# Side-chain swaps in a minibinder against an orphan protein

The target is an orphan protein, and the sequence used here may represent just one of its domains.

Target sequence: MTTIKDQDHSKNQQLLRNIVLHAVDQANFTIKNLAKRPTVAMLMECENCLTDFMPVVQMIAVDHIEYAPVYDQMATALDAAQIHGEPVLIELN

The site is almost entirely helical. Its hydrophobic part includes Leu15, Leu16, Ile19, Val56, Met59 and Ile60, accompanied by polar residues such as Asn12, Asn18 and His22 and charged ones such as Lys5, Asp8, Lys11 and Asp63.

Starting binder, 83 residues: SELEEAIEELEEVSEEIKKLDPEAAETLDSQIEDAKKQAARGDSPEEEKALTKLVLYFILWAKKNPKSFVKILKKQKKIEENN

Folding the sequences together gives this model.
């Protein structure tokens, strides 16, 4: 094992985290907008954002269990918005 | 190989990103070069599979929302500058 291989691994893990963090930030942006202005248009934007990003986060979570809570929170947020109209924010630790 | 095909597709993505934001495309090209270096090292099948998936995640994000992908690339550039 070389130092270069360890650096590549760390960099790749950071890239992965950045992808998930972006999905969280975009989803939360639409959730906050829906909370401010609960219109059909804002609900659709929130739904579209969550349904666009959830499959990718789900794929990541299969191999990287640390991201499973993010996927679960995205699913909860989608259900809350669709069923209850309640804004549920997503956290990435 | 699947990795080489994914890298070729990501290079096509870089040409599309260049139309939106040339600086973001430069960052993506750096990531592609890193991926090529990792591929050339001939690491274990597990590491090659993980790298292939990472490349596919980038491709998927770029296709779904190119402007969002540009933001990801700009964030990545700031992280690399700070490391």
């Amino acid at each position: 094992m070389t130092t270069i291989k360890d650096q590549d691994h760390s960099k790749n893990q950071q890239l992965l985290r950045n992808i998930v963090l972006h999905a969280v930030d975009q989803a939360n942006f639409t959730i906050k907008n829906l909370a401010k202005r609960p219109t059909v248009a804002m609900l659709m934007e929130c739904e579209n954002c969550l349904t666009d990003f959830m499959p990718v986060v789900q794929m990541i979570a299969v191999d990287h269990i640390e991201y499973a809570p993010v996927y679960d929170q995205m699913a909860t947020a989608l259900d809350a918005a669709q069923i209850h109209g309640e804004p549920v924010l997503i956290e990435l630790n | 190989s699947e990795l080489e095909e994914a890298i070729e597709e990501l290079e096509e993505v870089s040409e599309e990103i260049k139309k939106l934001d040339p600086e973001a495309a430069e960052t993506l090209d750096s990531q592609i070069e890193d991926a090529k270096k990792q591929a050339a090292r001939g690491d274990s099948p597990e590491e090659e599979k993980a790298l292939t998936k990472l490349v596919l995640y980038f491709i998927l994000w770029a296709k779904k929302n190119p402007k969002s992908f540009v933001k990801i690339l700009k964030k990545q550039k700031k992280i690399e500058e700070n490391n």

This minibinder met the target with its second, third and fourth helices. Each trial made one swap in the best design so far and was compared with that design. All structures and changes in binding described here were predicted by computation, and none was confirmed by measurement.

## Trial 1: Leu51 to Phe

Swapping Leu51 to Phe in the binder's third helix ranked worse than the start. Leucine had only grazed target Asn12, and the variant could not be placed reliably on the target. So faint a contact does not explain the decline.

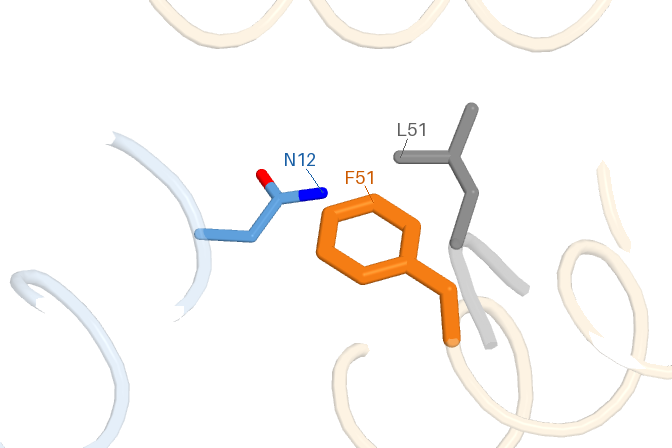
Binder Leu51 to Phe beside target Asn12, with the old side chain in gray, the new one in orange and the target residue in blue. Only one of the repeated predictions is pictured each time, with dashes for its possible hydrogen bonds; the description keeps to bonds found in a majority of the models.

## Trial 2: Gln38 to Asn

Gln38 to Asn, in the binder's second helix, came out far behind in the prediction. Glutamine had rested against target Asp8 and hydrogen-bonded to target Asn12, while the variant gave no dependable model of the complex. Asparagine keeps the amide but is one methylene shorter, so it may have lacked the reach for that bond.

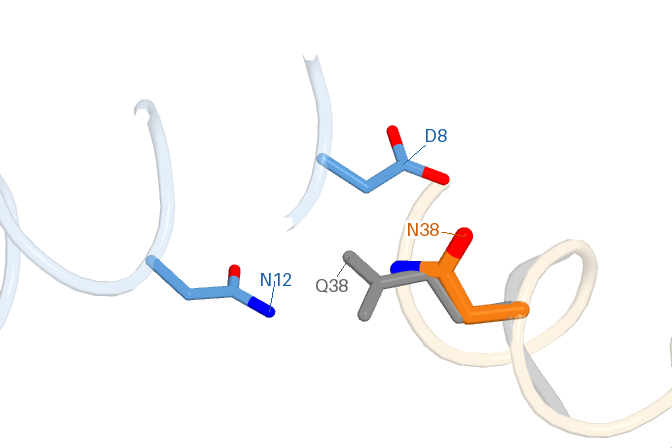
Binder Gln38 to Asn, overlaid on the earlier design's pose, with target Asp8 and Asn12.

## Trial 3: Leu51 to Asn

Predicted affinity was lower when binder Leu51 was swapped to Asn. The variant's position on the target was uncertain, and leucine's marginal contact with target Asn12 again offered little explanation. Since both an aromatic and a small polar replacement fell behind, leucine may have supported the binder's own helical structure.

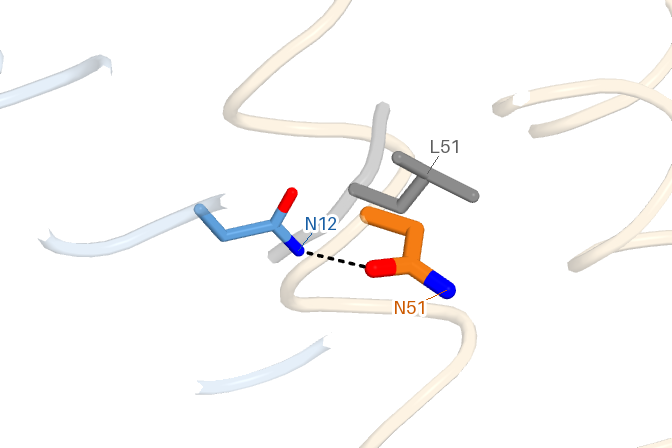
Binder Leu51 to Asn near target Asn12.

## Trial 4: Gln38 to Glu

The binder with Gln38 swapped to Glu was far inferior by the score, and its bound arrangement was unresolved. Glutamate has glutamine's reach, but it carries a negative charge and cannot donate a hydrogen bond. It may have been repelled by target Asp8 while also making a poorer partner for target Asn12.

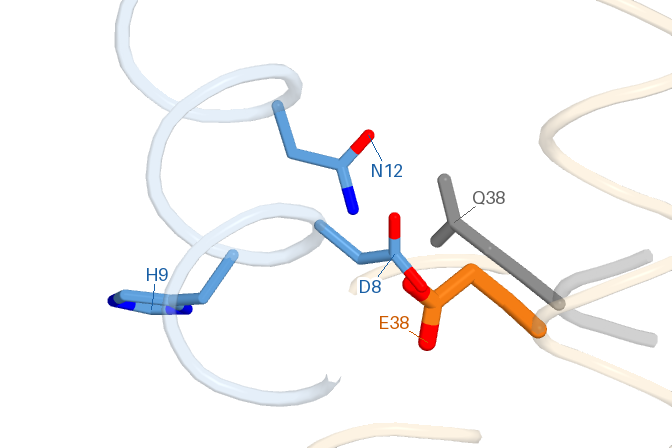
Binder Gln38 to Glu with target Asp8, His9 and Asn12.

## Trial 5: Leu54 to Ala

Leu54 to Ala, in the binder's third helix, ranked far worse. Leucine had lain against target Asn12, and without it no trustworthy placement emerged. Alanine suits helices well, so the loss of nonpolar bulk at the interface was a likelier cause than a disrupted helix.

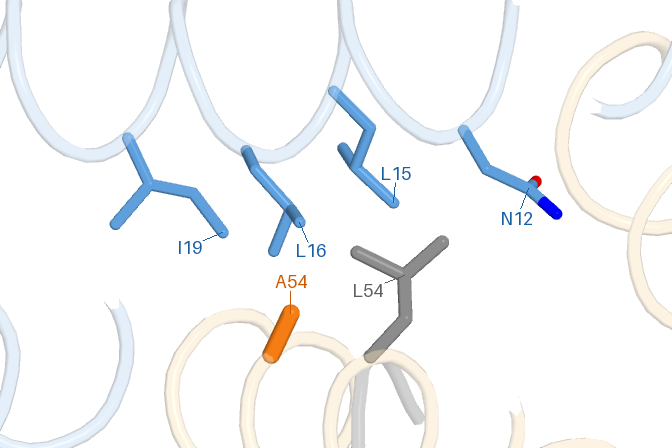
Binder Leu54 to Ala with target Asn12, Leu15, Leu16 and Ile19.

## Trial 6: Phe58 to Met

Swapping Phe58 to Met in the binder's third helix came out far ahead in the prediction, making this the best design so far. Phenylalanine had touched target Leu15 and Ile19, whereas methionine kept only Leu15. Elsewhere, binder Lys75 and Ile79 gained contact with target Asn18, and binder Gln31 left target Leu15.

A flexible methionine may have let the helices settle more comfortably than the rigid ring did. A side chain can touch less of the target and still suit the interface better.

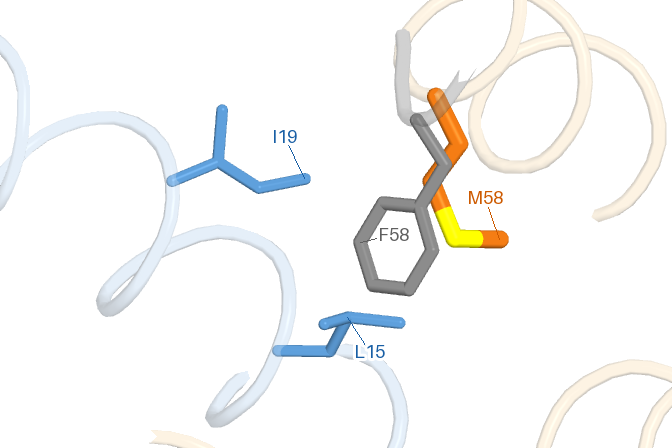
Binder Phe58 to Met with target Leu15 and Ile19.

## Trial 7: Tyr57 to Asp

With Met58 carried forward, Tyr57 to Asp in the binder's third helix gave far lower predicted affinity. Tyrosine had covered target Leu16, Met59 and Ile60 and hydrogen-bonded to Asp63. The variant had no reliable bound structure, but a short, charged side chain would be expected to cover that hydrophobic patch poorly and could repel target Asp63.

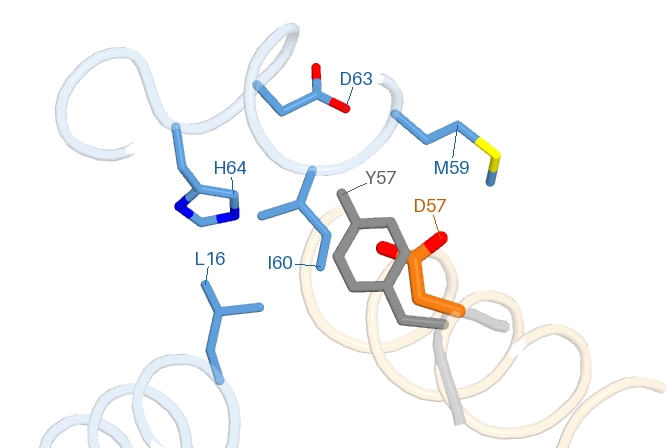
Binder Tyr57 to Asp, overlaid on the earlier design's pose, with target Leu16, Met59, Ile60, Asp63 and His64.

## Trial 8: Leu54 to Val

Binder Leu54 to Val ranked far worse than the best design so far. In that design, leucine nestled against target Asn12, Leu15 and Leu16, while the valine variant's placement was uncertain. Valine is shorter and branches close to the backbone, which suggests that this position needed reach and shape as well as hydrophobicity.

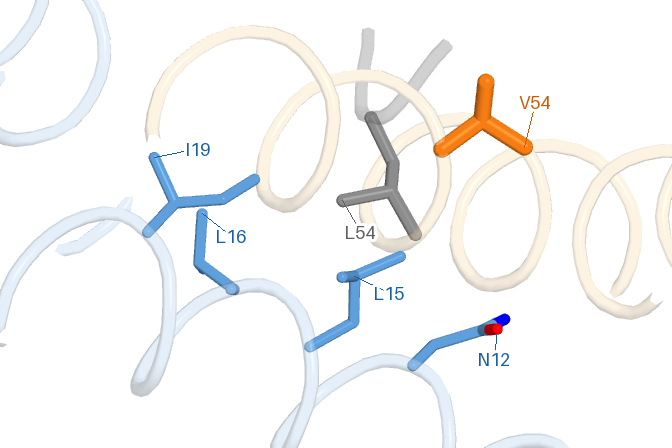
Binder Leu54 to Val, overlaid on the earlier design's pose, with target Asn12, Leu15, Leu16 and Ile19.

## Trial 9: Ile79 to His

In the binder's fourth helix, Ile79 to His was inferior by the score. Isoleucine had contacted target Gln14 and Asn18, and histidine retained only Gln14. Binder Ile72 also traded a backbone hydrogen bond to target Asn18 for simple packing.

New contacts appeared, including a hydrogen bond from binder Gln76 to the backbone of target Leu15, but the changes around Asn18 may have outweighed them.

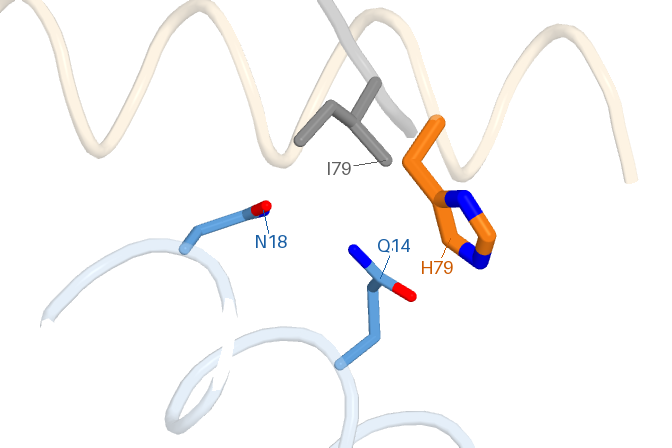
Binder Ile79 to His with target Gln14 and Asn18.

## Trial 10: Ile72 to Phe

Predicted affinity was far higher after swapping Ile72 to Phe in the binder's fourth helix, and Phe72 joined Met58 in the best design so far. Isoleucine had touched target Ile19 and His22, with a backbone hydrogen bond to Asn18. Phenylalanine lacked that bond but spread across target Leu15, Asn18, Ile19 and His22, probably filling space that isoleucine had left open.

Binder Tyr57 also reached target His64, binder Leu60 met target Pro55, and binder Asn65 hydrogen-bonded to target Asp52. Some contacts disappeared, including that of binder Lys75 with target Asn18.

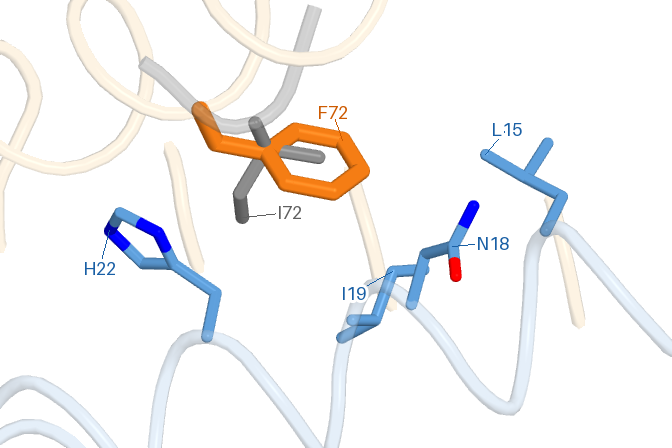
Binder Ile72 to Phe with target Leu15, Asn18, Ile19 and His22.

## Trial 11: Lys75 to Tyr

Lys75 to Tyr, a turn further along the binder's fourth helix, came out far behind in the prediction. Lysine had hydrogen-bonded to target His22, whereas tyrosine merely leaned on it. Binder Ser68 lost its hydrogen bond to the same histidine. The bulky ring may have disturbed these polar interactions more than new contacts elsewhere could offset.

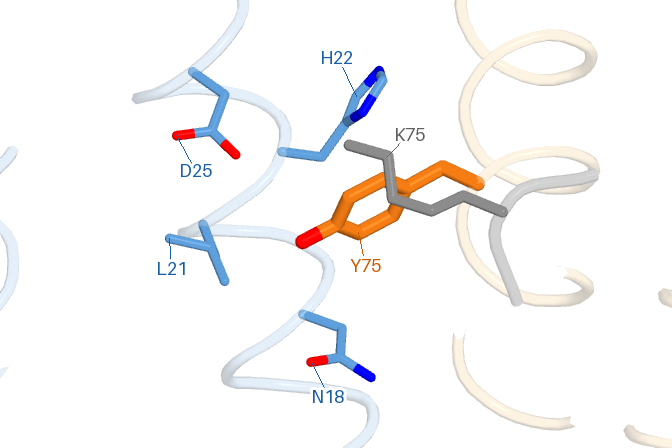
Binder Lys75 to Tyr with target Asn18, Leu21, His22 and Asp25.

## Trial 12: Leu56 to Ile

Swapping Leu56 to Ile in the binder's third helix ranked worse. Leucine had just brushed target Met59, and isoleucine made no consistent contact. Binder Leu60 lost target Pro55, while binder Lys75 gained packing against target His22. These small shifts do not clearly explain the result, although isoleucine's weaker preference for helices may have contributed.

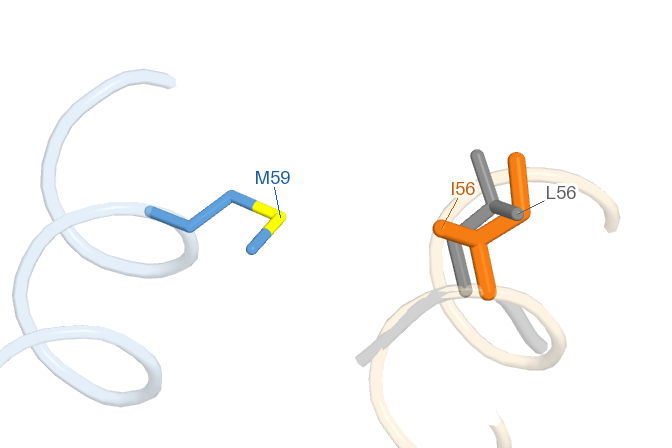
Binder Leu56 to Ile near target Met59.

## Trial 13: Phe72 to Val

Binder Phe72 to Val was far inferior by the score. Valine touched target His22 and made a backbone hydrogen bond to Asn18, but it reached neither Leu15 nor Ile19. The contacts elsewhere that had arrived with phenylalanine vanished too. This supported the inference that broad coverage mattered more here than the backbone bond.

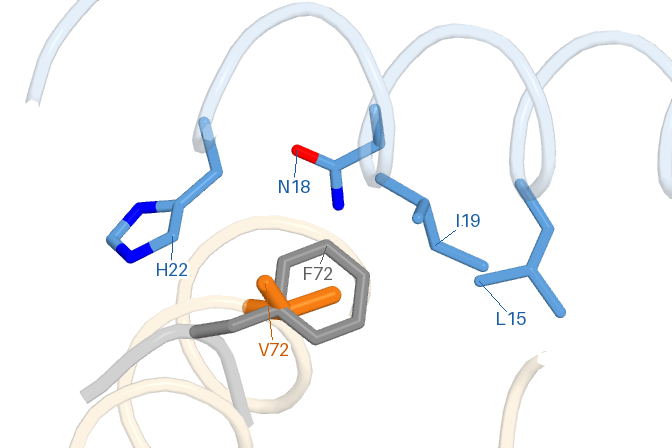
Binder Phe72 to Val with target Leu15, Asn18, Ile19 and His22.

## Trial 14: Tyr57 to Ile

Binder Tyr57 to Ile ranked about level with the best design so far, which kept its tyrosine. Isoleucine held on to target Met59 and Ile60 but gave up Leu16, His64 and the hydrogen bond to Asp63. Binder Lys53 shifted its packing from target Asp63 to Met59 and bonded to that residue's backbone, possibly compensating. The aromatic ring seemed dispensable when another hydrophobic side chain took its place.

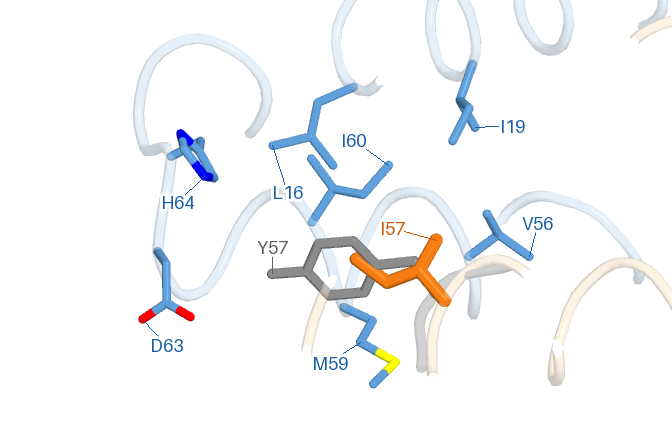
Binder Tyr57 to Ile with target Leu16, Ile19, Val56, Met59, Ile60, Asp63 and His64.

## Trial 15: Leu54 to Phe

Swapping binder Leu54 to Phe gave far lower predicted affinity. The ring kept contact with target Leu15 and Leu16 but lost Asn12, and neighbouring binder Met58 came away from target Leu15. With alanine and valine also far behind, the likeliest reading was a snug space that fitted leucine's size and shape.

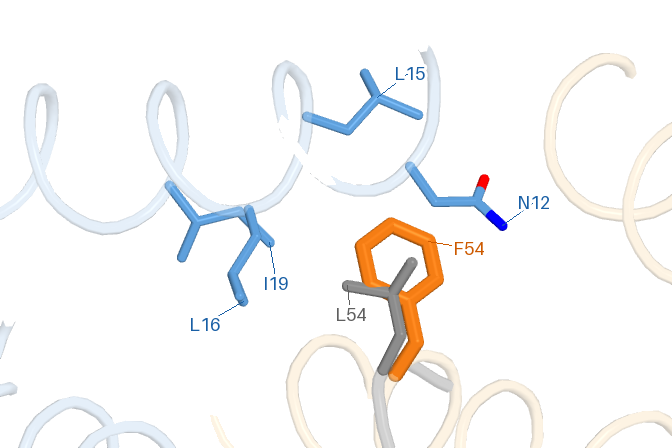
Binder Leu54 to Phe with target Asn12, Leu15, Leu16 and Ile19.

## Trial 16: Gln38 to Tyr

Binder Gln38 to Tyr ranked far worse. Tyrosine still lay against target Asp8 but made no hydrogen bond to Asn12, and binder Asp43 ended up near the like charge of target Asp8. Together with the asparagine and glutamate results, this pointed to a need for a neutral amide at glutamine's length.

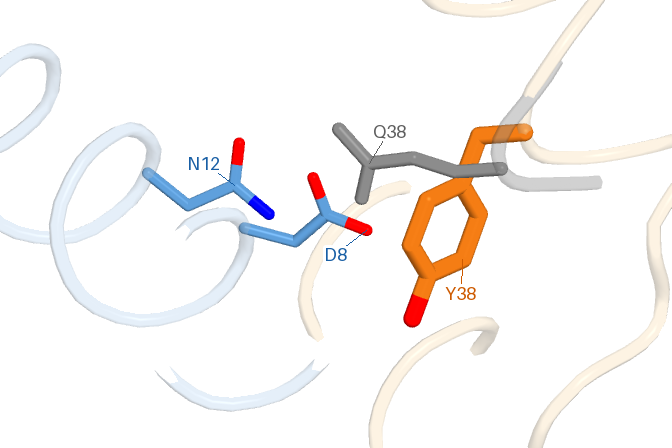
Binder Gln38 to Tyr with target Asp8 and Asn12.

## Trial 17: Tyr57 to Gln

The binder with Tyr57 swapped to Gln came out far behind in the prediction. Of tyrosine's partners, glutamine kept only target Met59 and Ile60. Binder Leu60 also lost target Pro55 and Val56, and binder Ser68 lost its hydrogen bond to target His22.

Isoleucine had touched the same residues as glutamine without falling behind. The difference was plausibly polarity, since burying an amide against a hydrophobic surface strips away its water without supplying new hydrogen bonds.

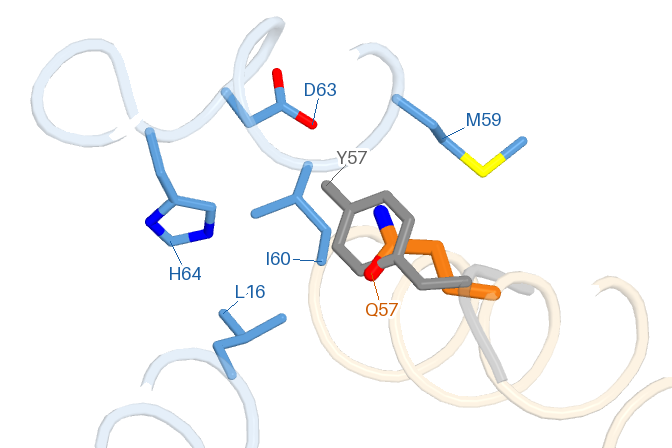
Binder Tyr57 to Gln with target Leu16, Met59, Ile60, Asp63 and His64.

## Trial 18: Trp61 to Met

Trp61 to Met, in the binder's third helix, was superior by the score and was kept. Tryptophan had contacted target Ile19, His22, Phe53 and Val56, while methionine touched only Ile19 and Val56. Binder Lys64 regained target Asp52, and binder Tyr57 lost its hydrogen bond to target Asp63. The contacts alone do not explain the gain, though a flexible chain may have fitted more easily than a large ring, as at position 58.

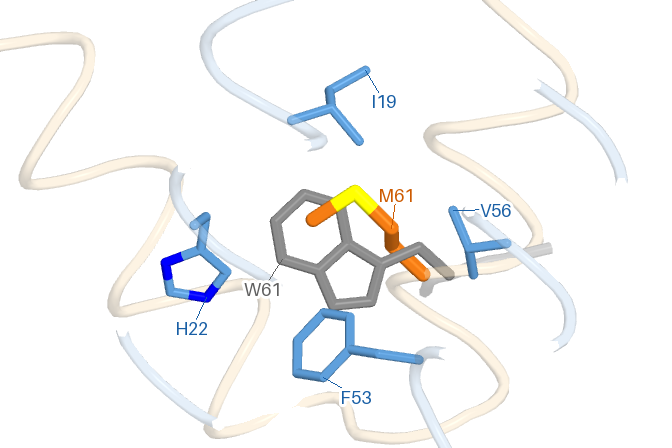
Binder Trp61 to Met with target Ile19, His22, Phe53 and Val56.

## The resulting design

The best design overall combined Phe58 to Met, Ile72 to Phe and Trp61 to Met. It ranked far better than the start, and its interface was predicted with confidence.

Final sequence: SELEEAIEELEEVSEEIKKLDPEAAETLDSQIEDAKKQAARGDSPEEEKALTKLVLYMILMAKKNPKSFVKFLKKQKKIEENN

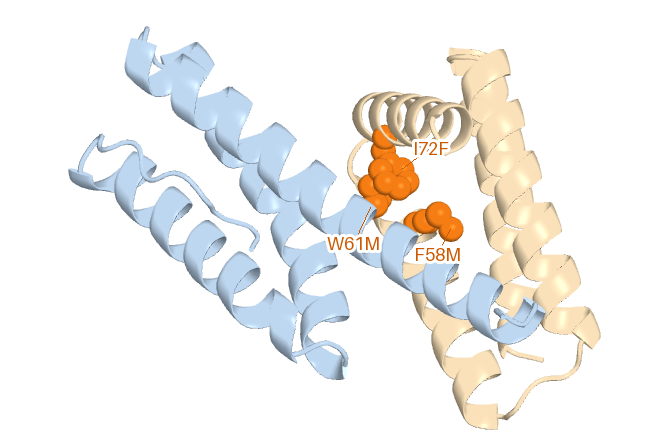
The whole final complex, with the target in pale blue, the binder in pale orange and the changed binder side chains Met58, Met61 and Phe72 as orange spheres.

## What this target wants from a binder

The predictions favored a closely fitted hydrophobic centre. That meant leucine at binder position 54, against target Asn12, Leu15 and Leu16, and a sizeable nonpolar surface at position 57, where either tyrosine or isoleucine covered target Met59 and Ile60. Methionine was preferred to the original aromatic residues at binder positions 58 and 61, while position 72 did best with a phenylalanine spanning target Leu15, Asn18, Ile19 and His22.

Around that centre, the predictions favored binder Gln38 hydrogen-bonded to target Asn12 and binder Lys75 to target His22. Binder Asp34, Arg41, Glu47 and Lys53 formed modelled salt bridges with target Lys11, Asp8, Lys5 and Asp63, respectively, though no trial tested them.

On the binder, the predictions argued against shrinking or enlarging Leu54, putting aspartate or glutamine at 57, using a small side chain at 72, or giving up the hydrogen bonds at 38 and 75. They also favored keeping Leu51, Leu56 and Ile79 over the replacements tried, even though these residues lay at the margins of the interface.